Mutating a minibinder against putative STAG3-like protein 2

The target is putative STAG3-like protein 2, from Boreoeutheria.

Target sequence: MIFSMLRKLPKVTCRDVLPEIRAICIEEIGCWMQSYSTSFLTDSYLKYIGWTLHDKHREVRVKCVKALKGLYGNRDLTARLELFTGRFKDWMVSMIVDREYSVAVEAVRLLILILKNMEGVLMDVDCESVYPIV

Starting binder, the first baseline: GRKYTAKEFAQFLIRQLQNMIDALEETGDDDEDEYRLLKRNLKKVKKAKKNGDPNLKEIVIEVLDALMWNTEDAEDQFED

Predicted structure:
């Protein structure tokens, strides 16, 4: 019951017109997913990350990538990321050519973590997209 | 490999819209306003692409803007 109320709060703040509020929302969700993974590392919260990966503002996109780096960097959590990874892989790969350099660099770093910690998830085609930047 | 046609970007956008719709269905949120917004915009982009709408580029930008998604990269990537 308490968690169903908390579930609605991220929905509202992740869609706020102010990008700094959206960025704080994503950062907090990322923090909760790492600190309280049993309760918060679920597809219900991961979808907010998926929605905001494409956000208009670079700071929101950077916060998304950083939240994902925290998750993919922890091998204890990667099994729970399988569905999200399969669903959003193409978009995460596309971010390596993001217009904002800071987003693109973080996206490359994220994909390196996925390659390292989730065997067989990225195909040769995906890796070719990473190489031109590195 | 830096520029895309509006048709190519629309196909990428269709995949991303479908991916988000699938995520909402999996979590039981397919009765939310966001779900309806995604479904409506997916139908719009699909129809415009299928019909070869001369305004496909503008339709793609409108969809991205309605979702508060990045329009700058899309605009920079379109061929004239």
């Amino acid at each position: 019951m308490i968690f169903s109320m908390l579930r609605k709060l991220p929905k509202v703040t992740c869609r706020d017109v102010l990008p700094e509020i959206r960025a704080i929302c994503i950062e907090e969700i990322g923090c909760w997913m790492q600190s309280y993974s049993t309760s918060f590392l679920t597809d219900s919260y991961l979808k907010y990350i998926g929605w905001t990966l494409h956000d208009k503002h670079r700071e929101v996109r950077v916060k998304c990538v950083k939240a994902l780096k925290g998750l993919y960097g922890n091998r204890d959590l990667t099994a729970r990321l399988e569905l999200f990874t399969g669903r959003f892989k193409d978009w995460m790969v596309s971010m390596i050519v993001d217009r904002e350099y800071s987003v693109a660099v973080e996206a490359v770093r994220l994909l390196i973590l996925i390659l390292k910690n989730m065997e067989g998830v990225l195909m040769d085609v995906d890796c070719e997209s990473v190489y031109p930047i590195v | 490999g830096r520029k895309y046609t509006a048709k190519e970007f629309a196909q990428f956008l269709i995949r991303q819209l479908q991916n988000m719709i699938d995520a909402l269905e999996e979590t039981g949120d397919d009765d939310e306003d966001e779900y309806r917004l995604l479904k409506r915009n997916l139908k719009k982009v699909k129809k415009a692409k299928k019909n070869g709408d001369p305004n496909l580029k503008e339709i793609v930008i409108e969809v991205l803007d309605a979702l508060m998604w990045n329009t700058e990269d899309a605009e920079d990537q379109f061929e004239d």

All structures and binding changes here are a computer model's predictions, not measurements.

Round 1. What does Leu37→Asp + Trp69→Tyr + Glu72→Arg do to the binder?

Prediction: It ranks far worse than the baseline. The binder's loop residue Trp69 hydrogen-bonds to the backbone of target Trp51 and rests against His54, Glu72 pairs with target Arg99, and Leu37 only grazes target Arg15. The variant has no reliable placement. Arginine may repel Arg99, but no single mutation can be blamed.

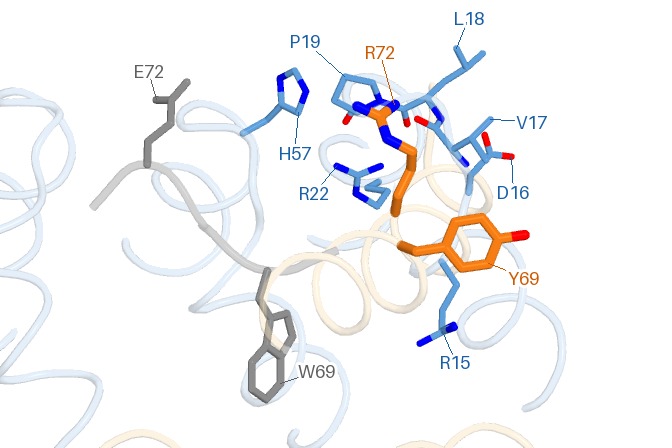
Trp69→Tyr + Glu72→Arg overlaid on the baseline pose near target Arg15, Arg22 and His57, with old side chains gray, new ones orange and target residues blue. The close-ups each come from a single predicted structure, whose polar contacts are dashed; some don't hold up in repeat predictions, and the text doesn't count them.

Round 2. How does Gln16→Ile, in the binder's first helix, fare?

Prediction: The predicted effect is strongly negative. Glutamine lies against target Trp91, while isoleucine yields no dependable complex. A long, flexible, polar side chain may fit beside that ring better than a branched hydrocarbon.

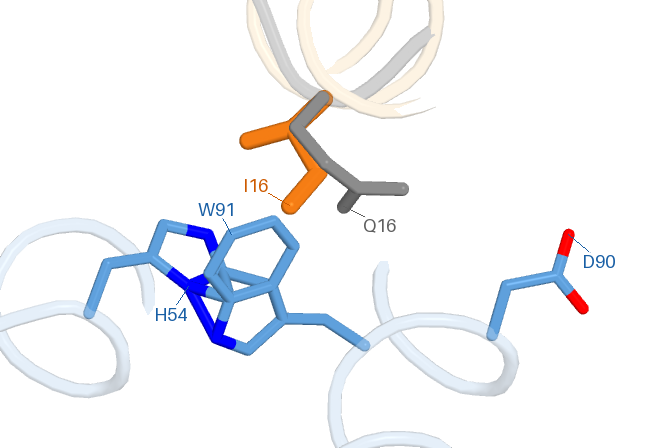
Gln16→Ile on the baseline pose, with target His54, Asp90 and Trp91.

Round 3. What about Asn19→Glu + Asp73→Ser + Asp76→Ser?

Prediction: This scores below the baseline. Binder Asn19 hydrogen-bonds to the backbone of target Arg87. In the fourth helix, Asp73 and Asp76 hold target Arg99 by its backbone and its charge, respectively. The new contacts are uncertain, but disturbing these links may outweigh relieving the repulsion between Asp73 and target Asp98.

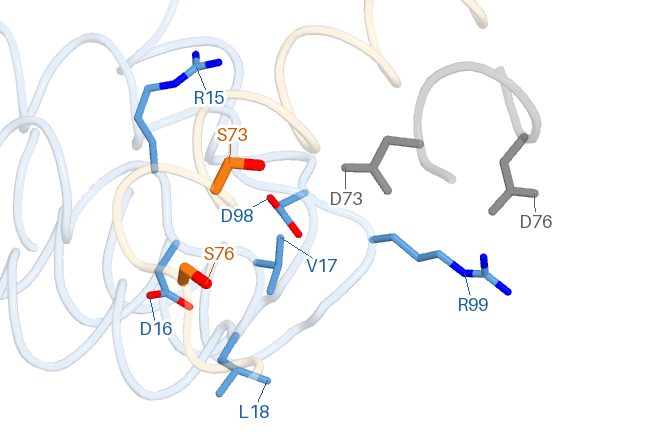
Asp73→Ser + Asp76→Ser on the baseline pose, with target Arg15, Asp98 and Arg99.

Round 4. What happens with Glu32→Tyr, in the second helix?

Prediction: The variant ranks much worse. Glutamate forms a salt bridge, a pairing of opposite charges, with target Lys11. Neutral tyrosine cannot, which may be why no clear binding arrangement emerges.

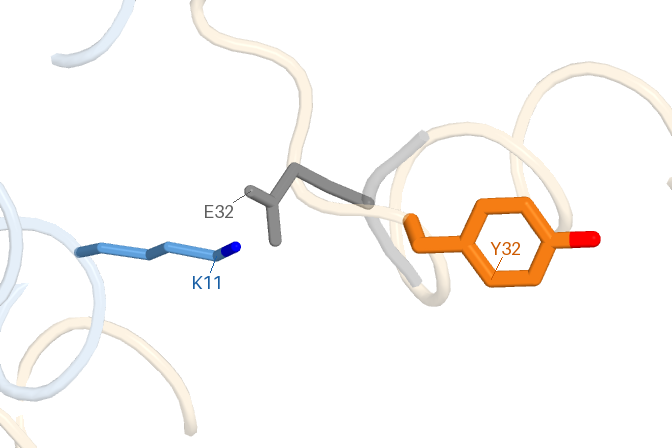
Glu32→Tyr on the baseline pose, beside target Lys11.

Round 5. How does Glu32→Lys compare with the baseline?

Prediction: It scores far below, and its placement is unresolved. Lysine puts a positive charge where glutamate pairs with target Lys11. Together, the tyrosine and lysine results suggest that the negative charge matters in this baseline.

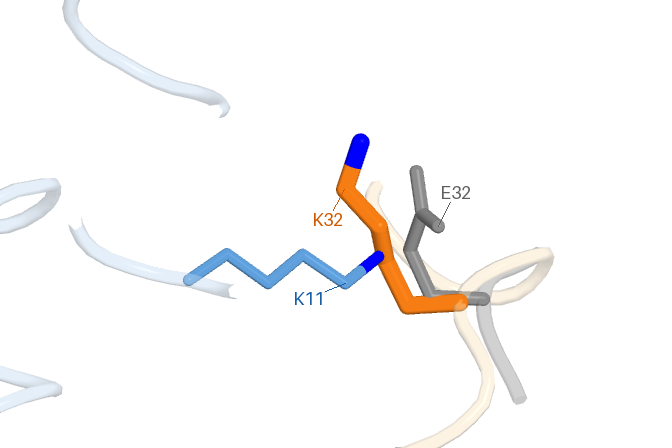
Glu32→Lys on the baseline pose, beside target Lys11.

Round 6. What is the effect of Glu72→Gln, in the fourth helix?

Prediction: The predicted effect is sharply negative. Glutamine keeps roughly the shape of glutamate but lacks the charge that pairs with target Arg99. There is no trustworthy structure to inspect, though so conservative a swap points to the salt bridge.

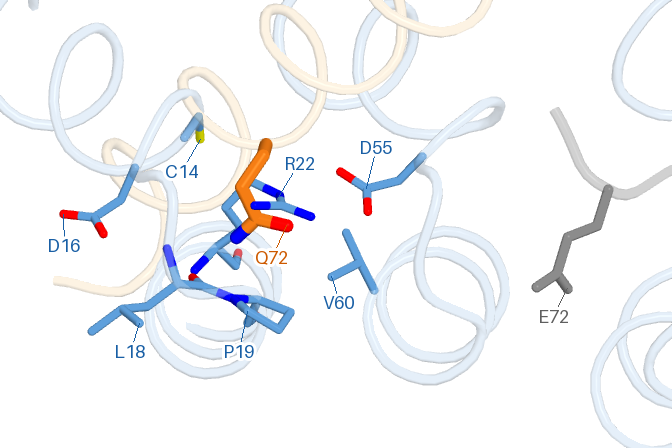
Glu72→Gln on the baseline pose, with target Asp16, Arg22 and Asp55.

Round 7. Where does Thr27→Arg land?

Prediction: Far below the baseline. This first-helix threonine touches target Asp43 and Ser44 and hydrogen-bonds to Lys47. Arginine might crowd the spot or repel that lysine, but its contacts cannot be established.

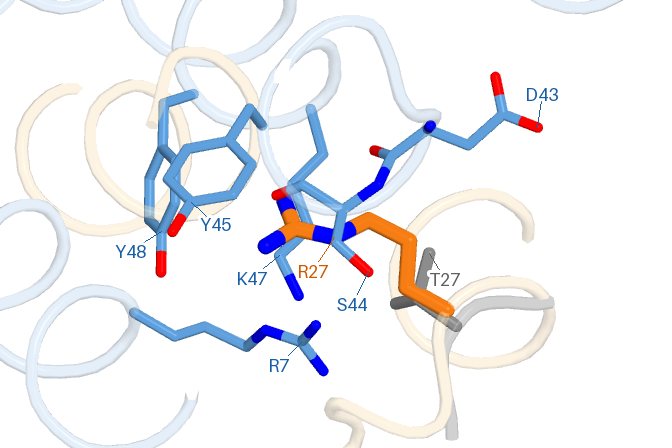
Thr27→Arg on the baseline pose, with target Asp43, Ser44 and Lys47.

Round 8. What does Ala23→Asp do in the first helix?

Prediction: It ranks far better and becomes the baseline. Alanine merely touches target Arg87, whereas aspartate forms a salt bridge with it and hydrogen-bonds to target Trp51, a plausible source of the gain. The binder also shifts: its Tyr4 and Phe9 reach target Ile133, while its Met20 leaves target Lys47 and Phe88.

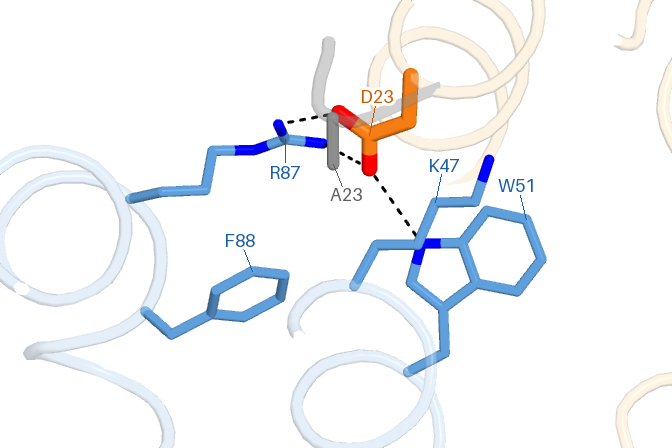
Ala23→Asp with target Lys47, Trp51, Arg87 and Phe88.

Round 9. How does Glu34→Met, in the second helix, turn out?

Prediction: It scores far below the new baseline. Glutamate pairs with target Arg15, and the uncharged replacement gives no convincing complex, perhaps because nothing compensates for that salt bridge.

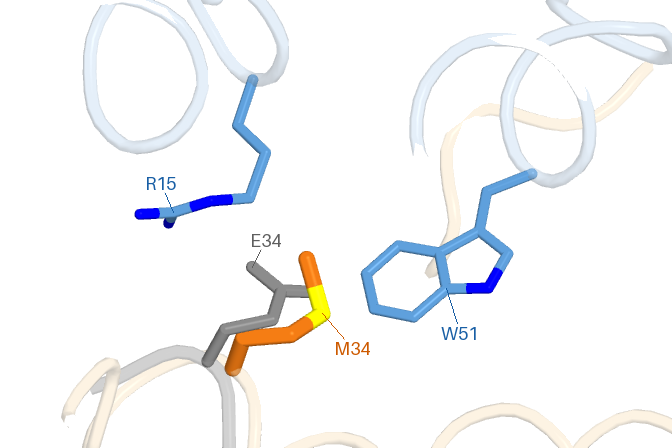
Glu34→Met with target Arg15 and Trp51.

Round 10. What comes of Asp23→Tyr + Glu34→Met + Met68→Gly?

Prediction: The predicted effect is positive, and all three mutations carry forward. The binder repositions, and Tyr23 trades aspartate's polar links for a hydrogen bond to target Asp43 and a seat among target Lys47, Leu83, Phe84, Arg87 and Phe88. Those rings and long carbon chains should suit an aromatic residue.

Binder Met34 lies against target Lys47 and Trp51, replacing glutamate's bridge to target Arg15. Gly68 sheds methionine's contacts with target Arg15 and Arg22 but keeps the backbone hydrogen bond to Lys56. Since Glu34→Met alone ranks much worse, its value seems to depend on the accompanying mutations.

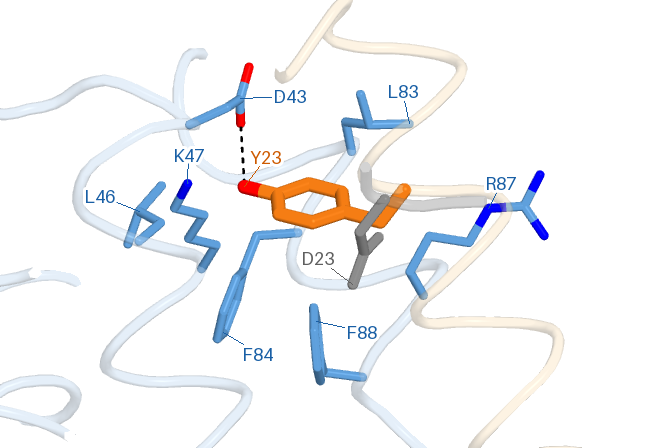
Asp23→Tyr, with the old binder overlaid on the new pose, among target Asp43, Phe84, Arg87 and Phe88.

Round 11. What about Gln16→Phe?

Prediction: It ranks much worse. Glutamine contacts target Trp91, but phenylalanine finds no lasting partner. The binder moves, losing contacts that include its Asp65 salt bridge to target Lys56. As with isoleucine, a more hydrophobic residue seems a poor substitute.

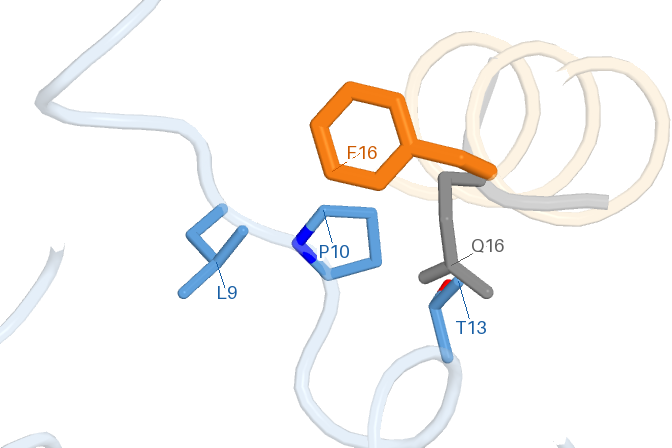
Gln16→Phe, with the old binder overlaid on the new pose, near target Leu9, Pro10 and Thr13.

Round 12. How does Asp22→Gln + Thr27→Lys + Asn70→His perform?

Prediction: The predicted effect is strongly negative. Gln22 gives up a salt bridge to target Arg87, Lys27 gains one with target Asp43, and His70 preserves the loop's backbone bond to target His54. Binder Asn19 and Asp73 lose hydrogen bonds to target Arg87 and Arg99, respectively. Disruption around Arg87 may contribute, but these mixed changes do not fully explain the drop.

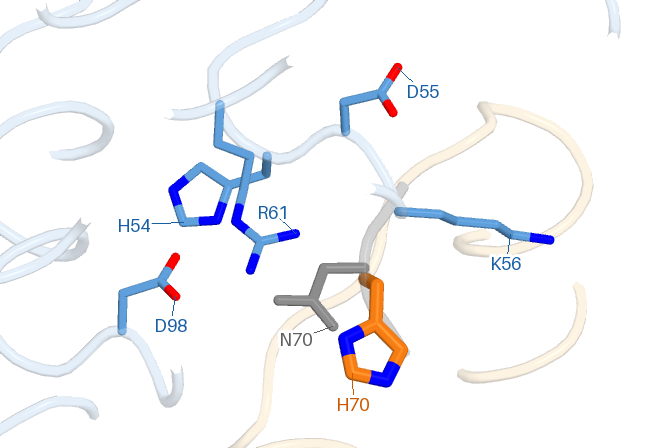
Asn70→His with target His54, Asp55, Lys56, Arg61 and Asp98.

Round 13. What does Asp73→Phe do in the fourth helix?

Prediction: It scores above the baseline and is kept. Aspartate hydrogen-bonds to the backbone of target Arg99 but sits near the similarly charged Asp98. Phenylalanine instead nestles against target His54, Trp91, Ser94 and Val97. Removing repulsion and covering this partly hydrophobic patch probably outweigh losing the hydrogen bond and binder Met20's contact with target Trp51.

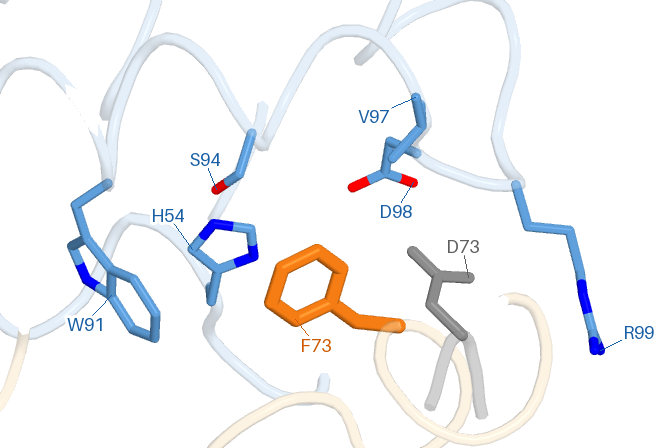
Asp73→Phe with target His54, Trp91, Ser94, Val97 and Asp98.

Round 14. How does Leu37→Ala, in the second helix, fare?

Prediction: It ranks about level, so the baseline keeps leucine. Leucine leans on target Trp51, which alanine hardly reaches. That contact appears dispensable, perhaps because other binder residues also cover the ring.

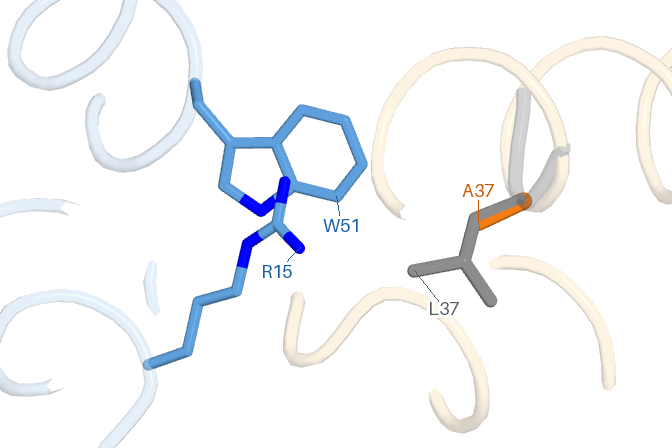
Leu37→Ala with target Arg15 and Trp51.

Round 15. What follows from Trp69→His + Phe73→Ser + Asp76→Gln?

Prediction: The combination scores far below the baseline. His69 keeps the hydrogen bond to target Trp51's backbone but no longer packs against that residue. Ser73 leaves phenylalanine's patch for target Ile133, and Gln76 touches target Arg99 without a salt bridge. Lost aromatic surface and lost charge could both matter, despite new contacts near the target's C-terminus.

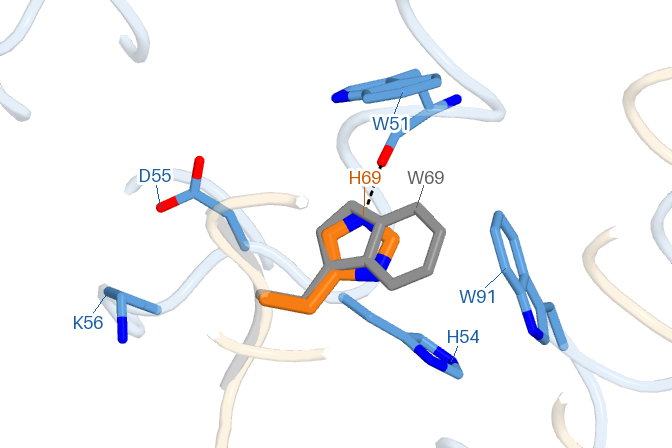
Trp69→His with target Trp51, His54 and Trp91.

Round 16. What is the effect of Tyr23→Phe?

Prediction: The predicted effect is roughly neutral, and tyrosine stays. Phenylalanine loses the hydrogen bonding to target Asp43 but touches the same neighbors, suggesting that the ring matters more than its hydroxyl.

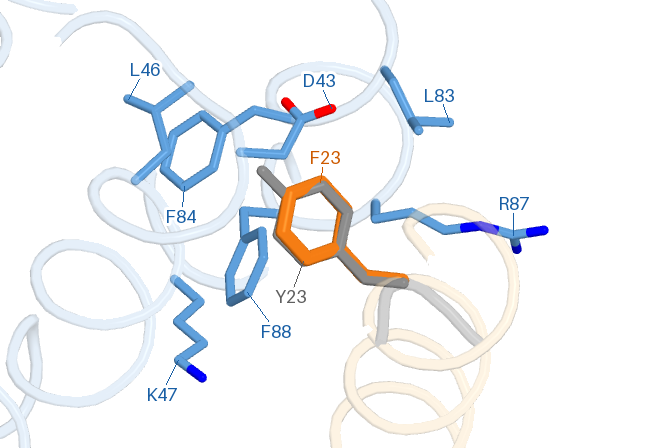
Tyr23→Phe with target Asp43, Phe84, Arg87 and Phe88.

Round 17. Where does Arg2→Val + Lys3→Tyr + Tyr23→Lys rank?

Prediction: Far worse than the baseline. Binder Arg2 and Lys3 sit in a loop with no persistent target contact, whereas Tyr23 fills a pocket flanked by target Lys47 and Arg87. Swapping its ring for a positive charge is the likeliest cause, but that mutation is not isolated and the variant cannot be placed reliably.

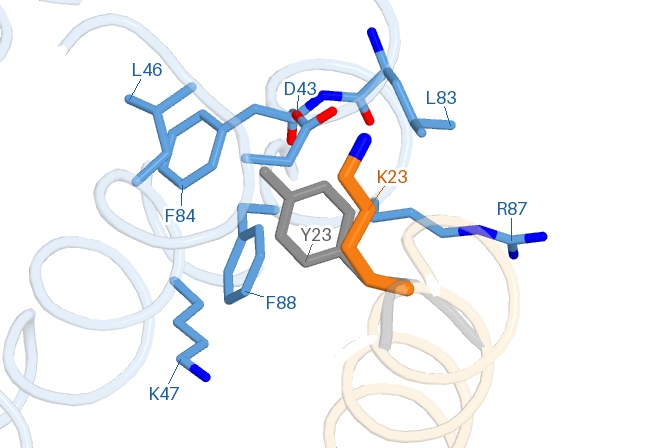
Tyr23→Lys on the baseline pose, with target Asp43, Lys47, Phe84 and Arg87.

The best design is the baseline from round 13, carrying Ala23→Tyr + Glu34→Met + Met68→Gly + Asp73→Phe. It ranks far better than the start, and its interface is predicted with confidence.

Final sequence: GRKYTAKEFAQFLIRQLQNMIDYLEETGDDDEDMYRLLKRNLKKVKKAKKNGDPNLKEIVIEVLDALGWNTEFAEDQFED

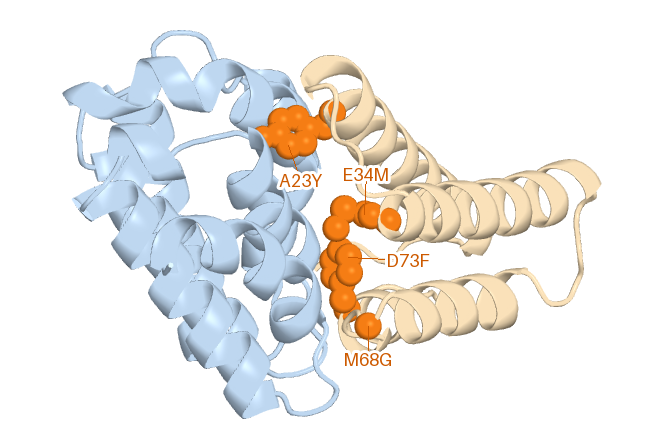
The final complex, with the target pale blue, the binder pale orange and side chains that differ from the start as orange spheres.

Against this target, the predictions favor aromatic rings at two binder positions: tyrosine or phenylalanine at 23, beside target Phe84 and Phe88, and phenylalanine at 73, against target His54, Trp91 and Val97. Binder Met34, Leu38, Leu67 and Trp69 supply hydrophobic cover for target Trp51, although Met34 is favored only together with Tyr23 and Gly68. The binder loop at 68 and 70 holds target Lys56 and His54 through its backbone.

Around that core, the predictions favor acidic residues facing the target's positive charges, most clearly Glu72 opposite target Arg99. Binder Asp76 shares that partner, while Asp22 and Glu26 meet target Arg87, and Asp29 and Asp31 meet target Lys47. On the binder, the predictions argue against neutralizing Glu72, replacing Gln16 with a bulky hydrophobic residue and, at least in the starting design, giving up Glu32. Positive charges at 27 and, less certainly, at 23 also look best avoided.